# Nanobody variants against a Silvanigrellales STAS domain-containing protein

Target, a STAS domain-containing protein from Silvanigrellales: MEVVVNNTTIEFSGLLNEESSIEVIRKGLEQAFANSKDKVIRLDFSKVKRANSCGILAWYKILDGFKDGKCIYVNVPRWLVEQFNISDFLSDKTLVESIQANFYCPSNDTHETLLLTLGKEIPILDNYDDFSLVLKNKDGLDLEIDFEPNEYFYFIASNSKRFKGEAA

Starting nanobody, numbered sequentially along its chain: EVQLVESGGGLVQPGGSLTLSCAASGSTISPDLLAWYRQAPGKKRELVAGIDFILNVKFADSVKGRFTISRDNAKNSVYLQMNSLRAEDTAVYYCAVYVNDGDNDLHWGQGTLVTVSS

In silico complex, binder last:
């Protein structure tokens, strides 16, 4: 696990497991918060290839040590979206700004991952029964969603008031 | 590689109880996340309950207080206890697991039918 602090953004890379240095991660969080006037930092896990339950537990315990700050997940990879959806992982003090999502190009039978932003490509809703999104690739061809919105965005729907900044 | 076997579905009267179980076979890596989803006729599949390795649980609002979830890591199994069943709980129930094996997808069982009818 490598940590790069870019002002108020922490970029993680490698593996999140039992071999990840708790102290390196904690020092990175402390540095990012020290750079932040409003005690808000961004957590970028996009380069974390995978995590196991030991790494997830360690991360959760480290975050619990930063009670006075606010953390915003950005560039969330699919494995972490599944963690948000299936378990009570998100704390009341964390928000999500953007997530990775899979798309399919039917014109050439290819797949790609795009970054979707909450409040932009993904409206913050209580359910996604009527959600649809078609984007364009670099060649102007249609990209269709390659996920089920009610499953993949479940953590958004279940936290919609908090993500909008409304009282729970 | 990962094979999921659900059991425990059946016909039950309103107010009744069922226990669903799901076992992951193949004797491989223990799942990080286990979940039950359901799909009623004409509806989209929805999460019912989820549980992670450290026993944090999540429930759909429609089942809170009626259903409980547990896991047995030695058997790679997840259990859904369904109490106070209602007609709207009628659905095919799917076991799903996330295994950190590099593909980053959920693995799905074939489903077990639960029918709540008088």
């Amino acid at each position: 696990m490598e940590v790069v602090v870019n002002n108020t953004t922490i970029e993680f890379s490698g593996l999140l497991n039992e071999e990840s240095s708790i102290e390196v991660i904690r020092k990175g969080l402390e540095q990012a918060f020290a750079n932040s006037k409003d005690k808000v930092i961004r957590l970028d896990f996009s380069k974390v290839k995978r995590a196991n339950s030991c790494g997830i537990l360690a991360w959760y315990k480290i975050l619990d040590g930063f009670k006075d700050g606010k953390c915003i997940y950005v560039n969330v990879p699919r494995w972490l979206v599944e963690q948000f959806n299936i378990s009570d992982f998100l704390s009341d003090k964390t928000l999500v700004e953007s997530i990775q999502a899979n798309f399919y190009c039917p014109s050439n039978d290819t797949h790609e991952t795009l970054l979707l932003t909450l409040g932009k490509e993904i409206p913050i809703l209580d359910n996604y029964d009527d959600f649809s999104l078609v984007l364009k690739n670099k060649d102007g061809l249609d990209l269709e969603i390659d996920f089920e919105p009610n499953e993949y965005f479940y953590f958004i729907a279940s936290n919609s008031k908090r993500f909008k900044g409304e009282a729970a | 590689e990962v094979q999921l076997v659900e059991s425990g579905g059946g016909l039950v009267q309103p107010g009744g109880s069922l226990t669903l179980s799901c076992a992951a076979s193949g004797s491989t890596i223990s799942p990080d996340l286990l979940a039950w989803y359901r799909q009623a006729p004409g509806k989209k599949r929805e999460l019912v309950a989820g549980i992670d390795f450290i026993l944090n649980v999540k429930f759909a609002d429609s089942v809170k207080g009626r259903f409980t979830i547990s896991r047995d890591n030695a058997k790679n199994s997840v259990y859904l206890q369904m109490n106070s069943l209602r007609a709207e709980d009628t659905a095919v129930y799917y076991c799903a697991v996330y295994v950190n094996d590099g593909d980053n997808d959920l693995h799905w069982g074939q489903g077990t039918l639960v029918t709540v009818s008088s």

All structures and binding effects described here were computed, not measured.

## G50W and V57K

The candidate carrying G50W and V57K was predicted to bind more weakly than the starting design, which remained the incumbent. In the binder's CDR2, Gly50 had only grazed target Ile86, and Val57 target Asp88. No reliable complex emerged afterwards. Tryptophan may have been too bulky, but the swaps were not tested separately.

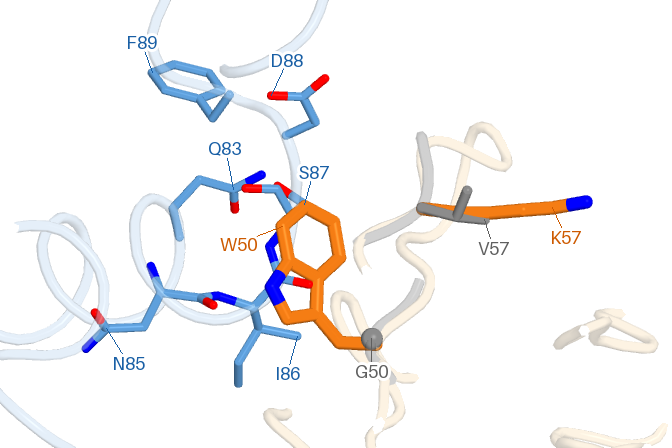
G50W and V57K on the earlier pose, with old side chains gray, new ones orange, and target residues, including Ile86 and Asp88, blue. Throughout, dashed lines are the polar contacts of just the one model drawn; only those that persist from model to model count as bonds in the text.

## I51V and D105S

The predicted consequence of I51V and D105S was weakened binding. Binder Ile51 in CDR2 had brushed target Ile86, while Asp105 in CDR3 had formed a salt bridge with target Arg78. Serine cannot supply that charge, a plausible cost, although the candidate's placement was too uncertain to confirm it.

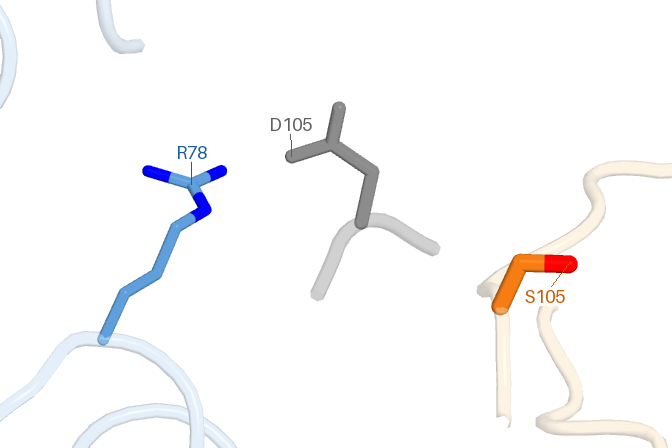
D105S overlaid on the earlier pose beside target Arg78.

## L33S and K58R

With L33S and K58R, modelled binding worsened. Binder Leu33 in CDR1 had rested against target Glu82, Gln83 and Ile86. Lys58 in CDR2 had hydrogen-bonded to the target backbone at Phe84 and Asn85 and lain along Asn85, Ile86, Ser87 and Tyr154. Serine offers less nonpolar surface and arginine has a broader tip, so either could explain the lack of a dependable pose.

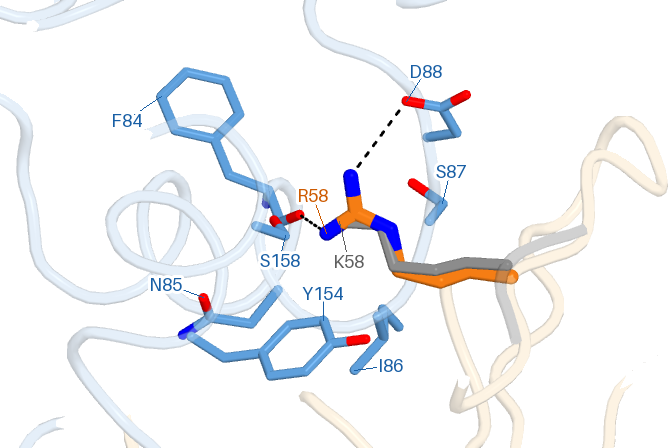
K58R among target Phe84, Asn85, Ile86 and Tyr154.

## I51L and I54W

A candidate with I51L and I54W was expected to bind less tightly than the incumbent. In CDR2, Ile51 had lightly touched target Ile86, and Ile54 had made a hydrophobic contact with target Leu57. The new contacts were unresolved, so crowding by tryptophan was only one possibility.

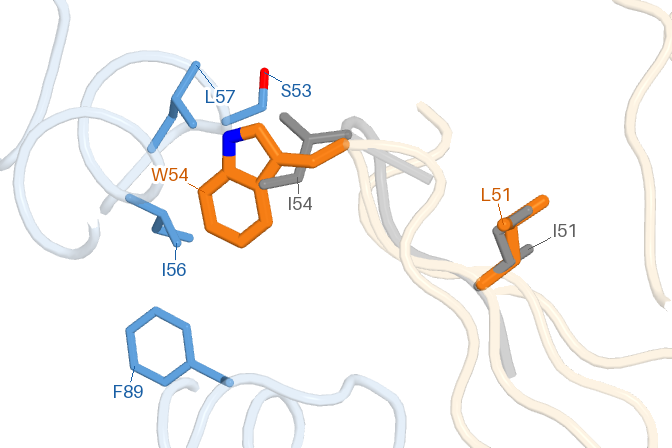
I54W and I51L near target Ile56, Leu57 and Phe89.

## L33N

L33N alone resulted in weaker computed binding. Asparagine is close to leucine in size but polar, and probably suited the binder's contact with target Glu82, Gln83 and Ile86 less well. The candidate could not be placed reliably.

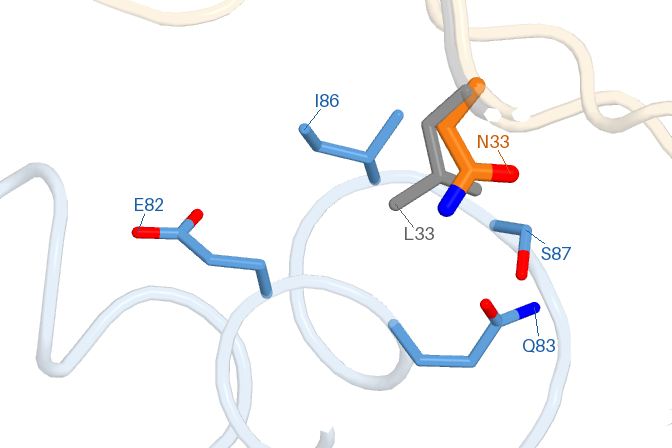
L33N on the earlier pose, facing target Glu82, Gln83 and Ile86.

## F53Q and K58I

When F53Q and K58I were combined, predicted binding declined. Binder Phe53 in CDR2 had leaned on target Ser53. Glutamine removed that ring, while isoleucine removed the amine with which Lys58 could bond to the target backbone. No convincing arrangement remained, and either loss could have mattered.

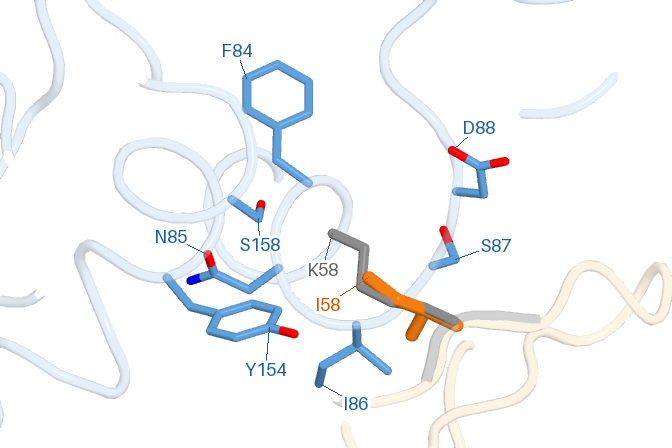
K58I on the earlier pose, near target Phe84, Asn85 and Tyr154.

## A35I

The A35I candidate bound more weakly than the incumbent in the prediction. The methyl group of Ala35 in CDR1 had sat against target Ile86. Isoleucine gave no trustworthy pose, perhaps because the site lacked room for a larger, branched side chain.

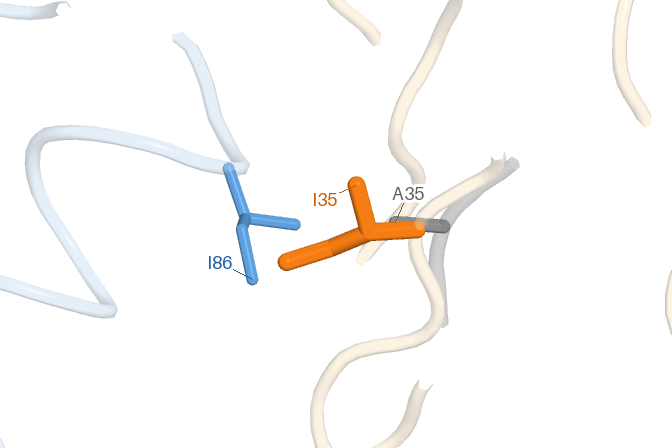
A35I overlaid on the earlier pose next to target Ile86.

## P31V

The modelled effect of P31V was weakened binding. Pro31 in CDR1 had made no persistent target contact, and the candidate's position was uncertain, so contacts did not explain the result. The starting design was still the incumbent.

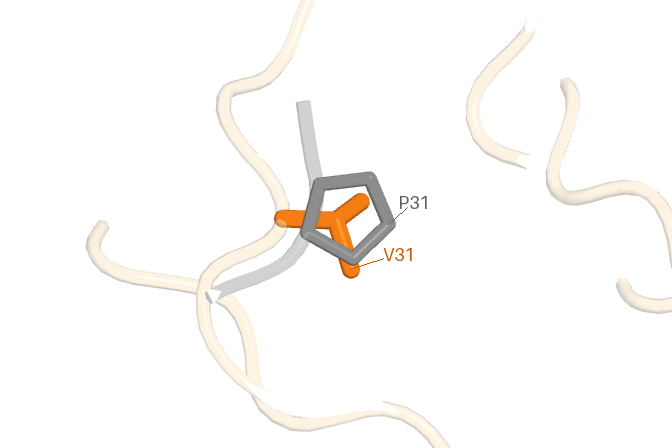
P31V, with no target residue close enough to be drawn.

## V57T and V99T

With V57T and V99T, predicted binding improved, and both swaps were carried forward. Where binder Val57 had only skimmed target Asp88, Thr57 formed a backbone-to-backbone hydrogen bond with it. Position 99 in CDR3 had no lasting target contact before or after.

Elsewhere, binder Asn104 settled against target Arg78, while binder Lys58 lost its bond to the target's Asn85 backbone and binder Leu106 left target Ile86. The new bond used main-chain atoms, suggesting a shift in how the loop sat, but neither swap could be credited alone.

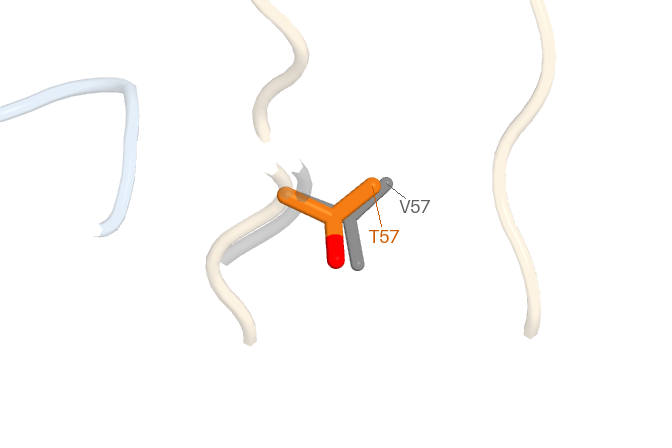
V57T, with no target residue near enough to appear.

## L33N with Thr57 and Thr99 present

Evaluated on the new incumbent, L33N was predicted to bind far more weakly. Binder Leu33 had still nestled against target Glu82, Gln83 and Ile86, and the amide again left no credible complex, consistent with a need for nonpolar surface there.

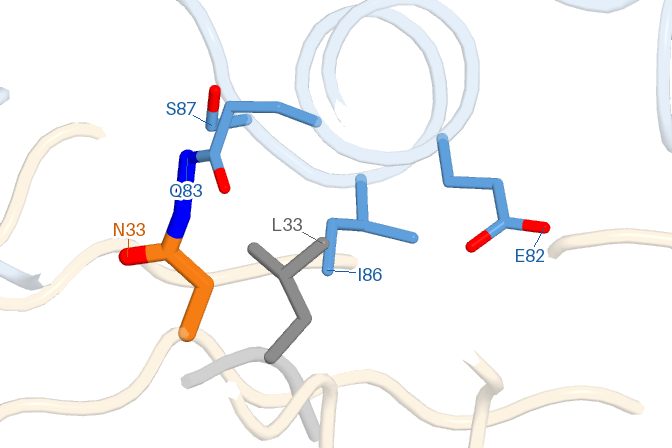
L33N beside target Glu82, Gln83, Ile86 and Ser87.

## K58F

The computed consequence of K58F was greatly weakened binding. Binder Lys58 had bonded to the backbone of target Phe84 and stretched along Ile86, Ser87 and Tyr154. A rigid phenyl ring cannot donate that hydrogen bond, which may be why the candidate found no settled position.

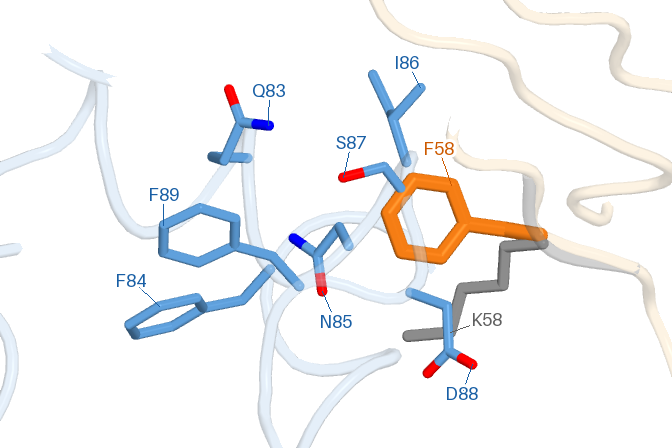
K58F on the earlier pose, among target Phe84, Ile86 and Ser87.

## D105F

With D105F, modelled binding worsened sharply. The swap removed the binder's carboxylate opposite target Arg78, and the resulting complex was poorly defined. Both serine and phenylalanine lacked the charge, pointing to the salt bridge as important, though bulk may also have hurt here.

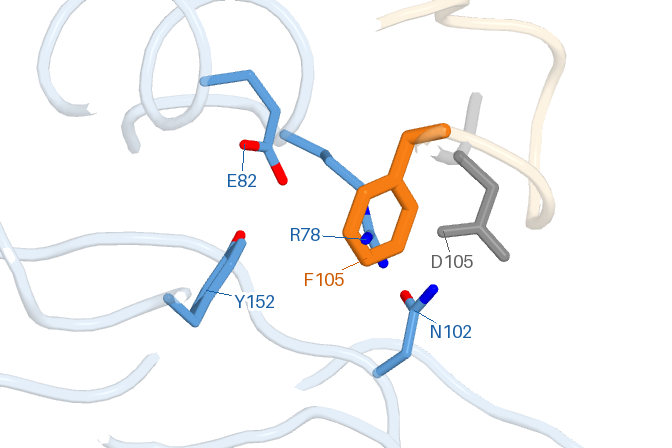
D105F on the earlier pose, near target Arg78 and Glu82.

## F53S and N104D

The candidate with F53S and N104D was expected to bind much more weakly than the incumbent. Binder Phe53 had covered target Ser53, while Asn104 in CDR3 had lain against target Arg78 and bonded to it through its own backbone. Without a reliable pose, losing the ring could not be distinguished from adding a charge.

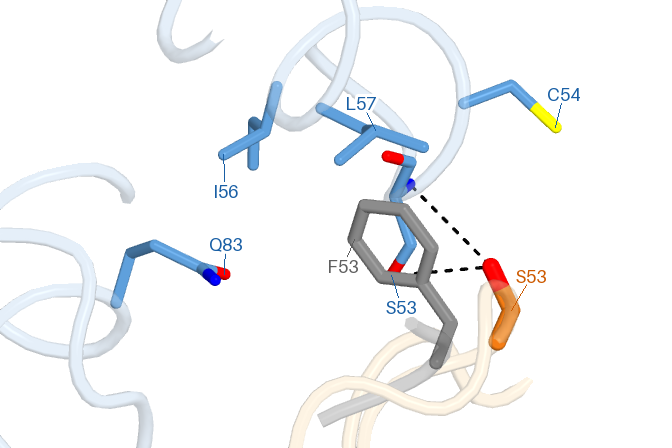
Binder swap F53S near target Ser53, Ile56 and Leu57.

## F53Q and K58L

F53Q with K58L brought a large loss of predicted binding. The binder gave up both its ring against target Ser53 and its amine near the target's Phe84 backbone, and no clear binding mode remained. Like isoleucine and phenylalanine, leucine at 58 offered only hydrocarbon, which was probably insufficient.

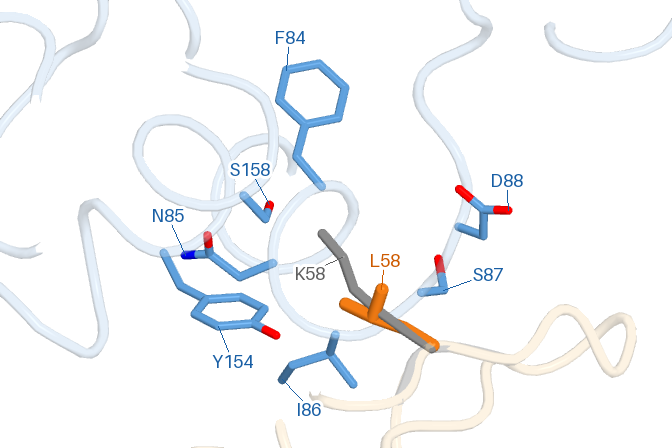
K58L on the earlier pose, beside target Phe84, Ile86 and Tyr154.

## L33V

After L33V, computed binding fell steeply. Valine kept binder position 33 nonpolar, yet the candidate could not be positioned with confidence. Being shorter and branched nearer the backbone, it may have failed to reach target Glu82, Gln83 and Ile86 as leucine had.

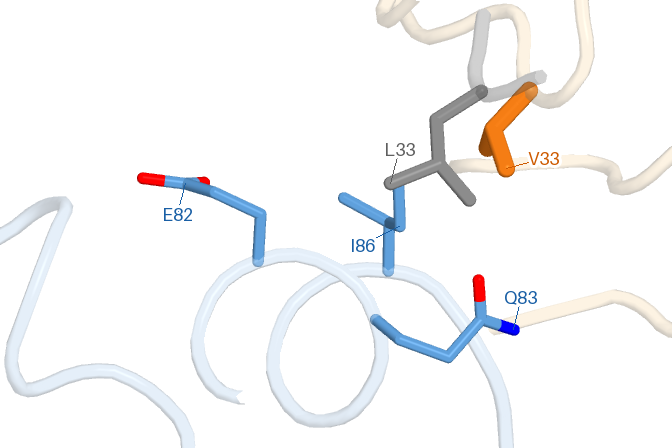
L33V facing target Glu82, Gln83 and Ile86.

## T57F and N100W

The candidate with T57F and N100W was predicted to bind far more strongly and became the incumbent. Asn100 in CDR3 had hydrogen-bonded to the backbone of target Ala51. Trp100 instead spread across target Ala51, Asn52, Ser53, Ile56, Trp79 and Gln83, and hydrogen-bonded to Gln83. Binder Phe57 kept the main-chain bond to target Asp88, which therefore did not require threonine.

Binder Phe53 also gained contact with target Leu57, and target Tyr60 gained a contact from binder Ile54 and a hydrogen bond from binder Asn56. Binder Asn104 no longer lay against target Arg78. The broad indole plausibly filled space that asparagine could not, although neither swap was tested alone.

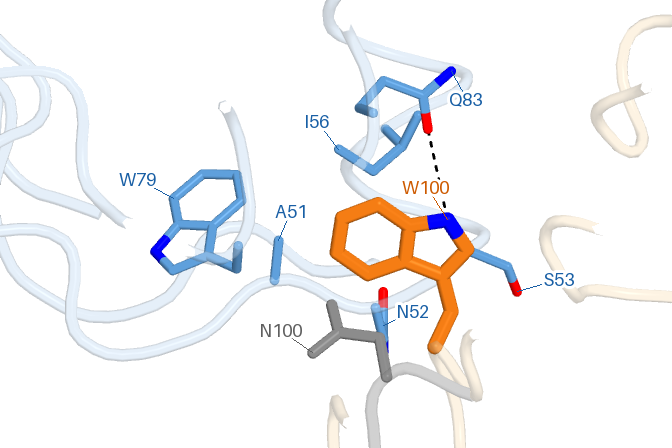
N100W, with the old binder laid onto the new pose, among target Ala51, Ile56, Trp79 and Gln83.

## D101R and N104I

The predicted consequence of D101R and N104I was much weaker binding. In the incumbent's CDR3, Asp101 had hydrogen-bonded to the backbone and side chain of target Ser53. Binder Asn104 had rested on target Arg50, bonding to it and to the Ala51 backbone. Reversing a charge and removing an amide probably disrupted this polar network, but the new contacts could not be established.

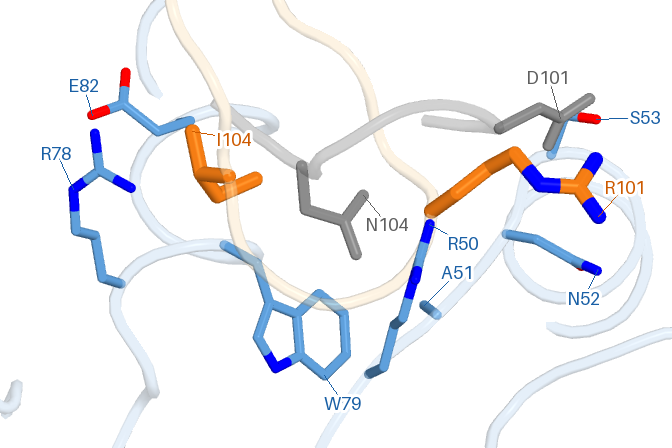
N104I and D101R on the earlier pose, near target Arg50, Ala51 and Ser53.

## P31V with Phe57, Thr99 and Trp100 present

With P31V on this incumbent, modelled binding improved, and the swap was kept. Binder Pro31 had just reached target Ser53, whereas Val31 sat firmly against it. Binder Ala35 gained contact with target Ile86, while binder Trp100 lost its hydrogen bond to target Gln83. The same swap had hurt the starting design, suggesting that valine helped only once CDR1 lay within reach of the target.

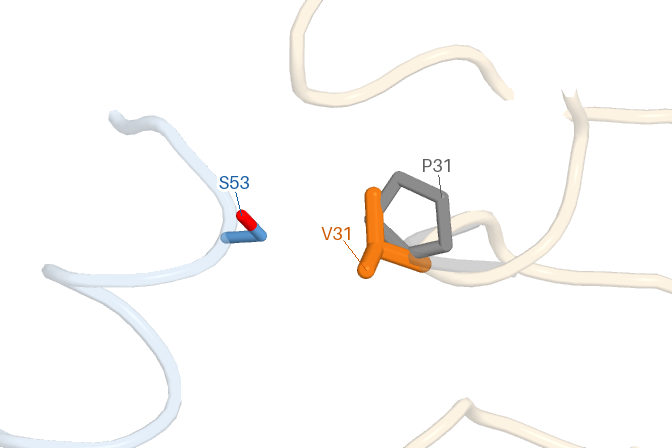
P31V beside target Ser53.

## The resulting design

The best design overall carried P31V, V57F, V99T and N100W, and was predicted to bind far more strongly than the start, with a confidently modelled interface.

Final nanobody: EVQLVESGGGLVQPGGSLTLSCAASGSTISVDLLAWYRQAPGKKRELVAGIDFILNFKFADSVKGRFTISRDNAKNSVYLQMNSLRAEDTAVYYCAVYTWDGDNDLHWGQGTLVTVSS

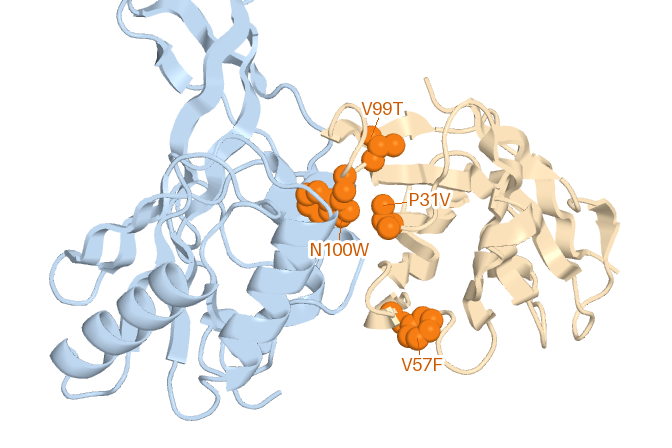
The whole final complex, with the target pale blue, the binder pale orange, and side chains that differ from the start as orange spheres.

## What the target wanted from a binder

The predictions favored closely fitted nonpolar side chains around target Ile86: leucine at binder position 33 and a small alanine at 35. Around target Ser53, Ile56 and Leu57, they favored binder Trp100, introduced together with Phe57, alongside hydrophobic Phe53 and Ile54. Valine at 31 was favored only in that setting.

The preferred polar anchors were binder Lys58 against the target's Phe84 backbone, binder Asp105 opposite target Arg78, and the binder's main chain at 57 against target Asp88. Binder Asp101 and Asn104 also appeared worth keeping, though the evidence for them, as for Phe53 and Ile54, came from paired swaps.

The predictions argued against shorter or polar residues at binder position 33, extra bulk at 35, replacing lysine at 58, and removing the negative charge at 105.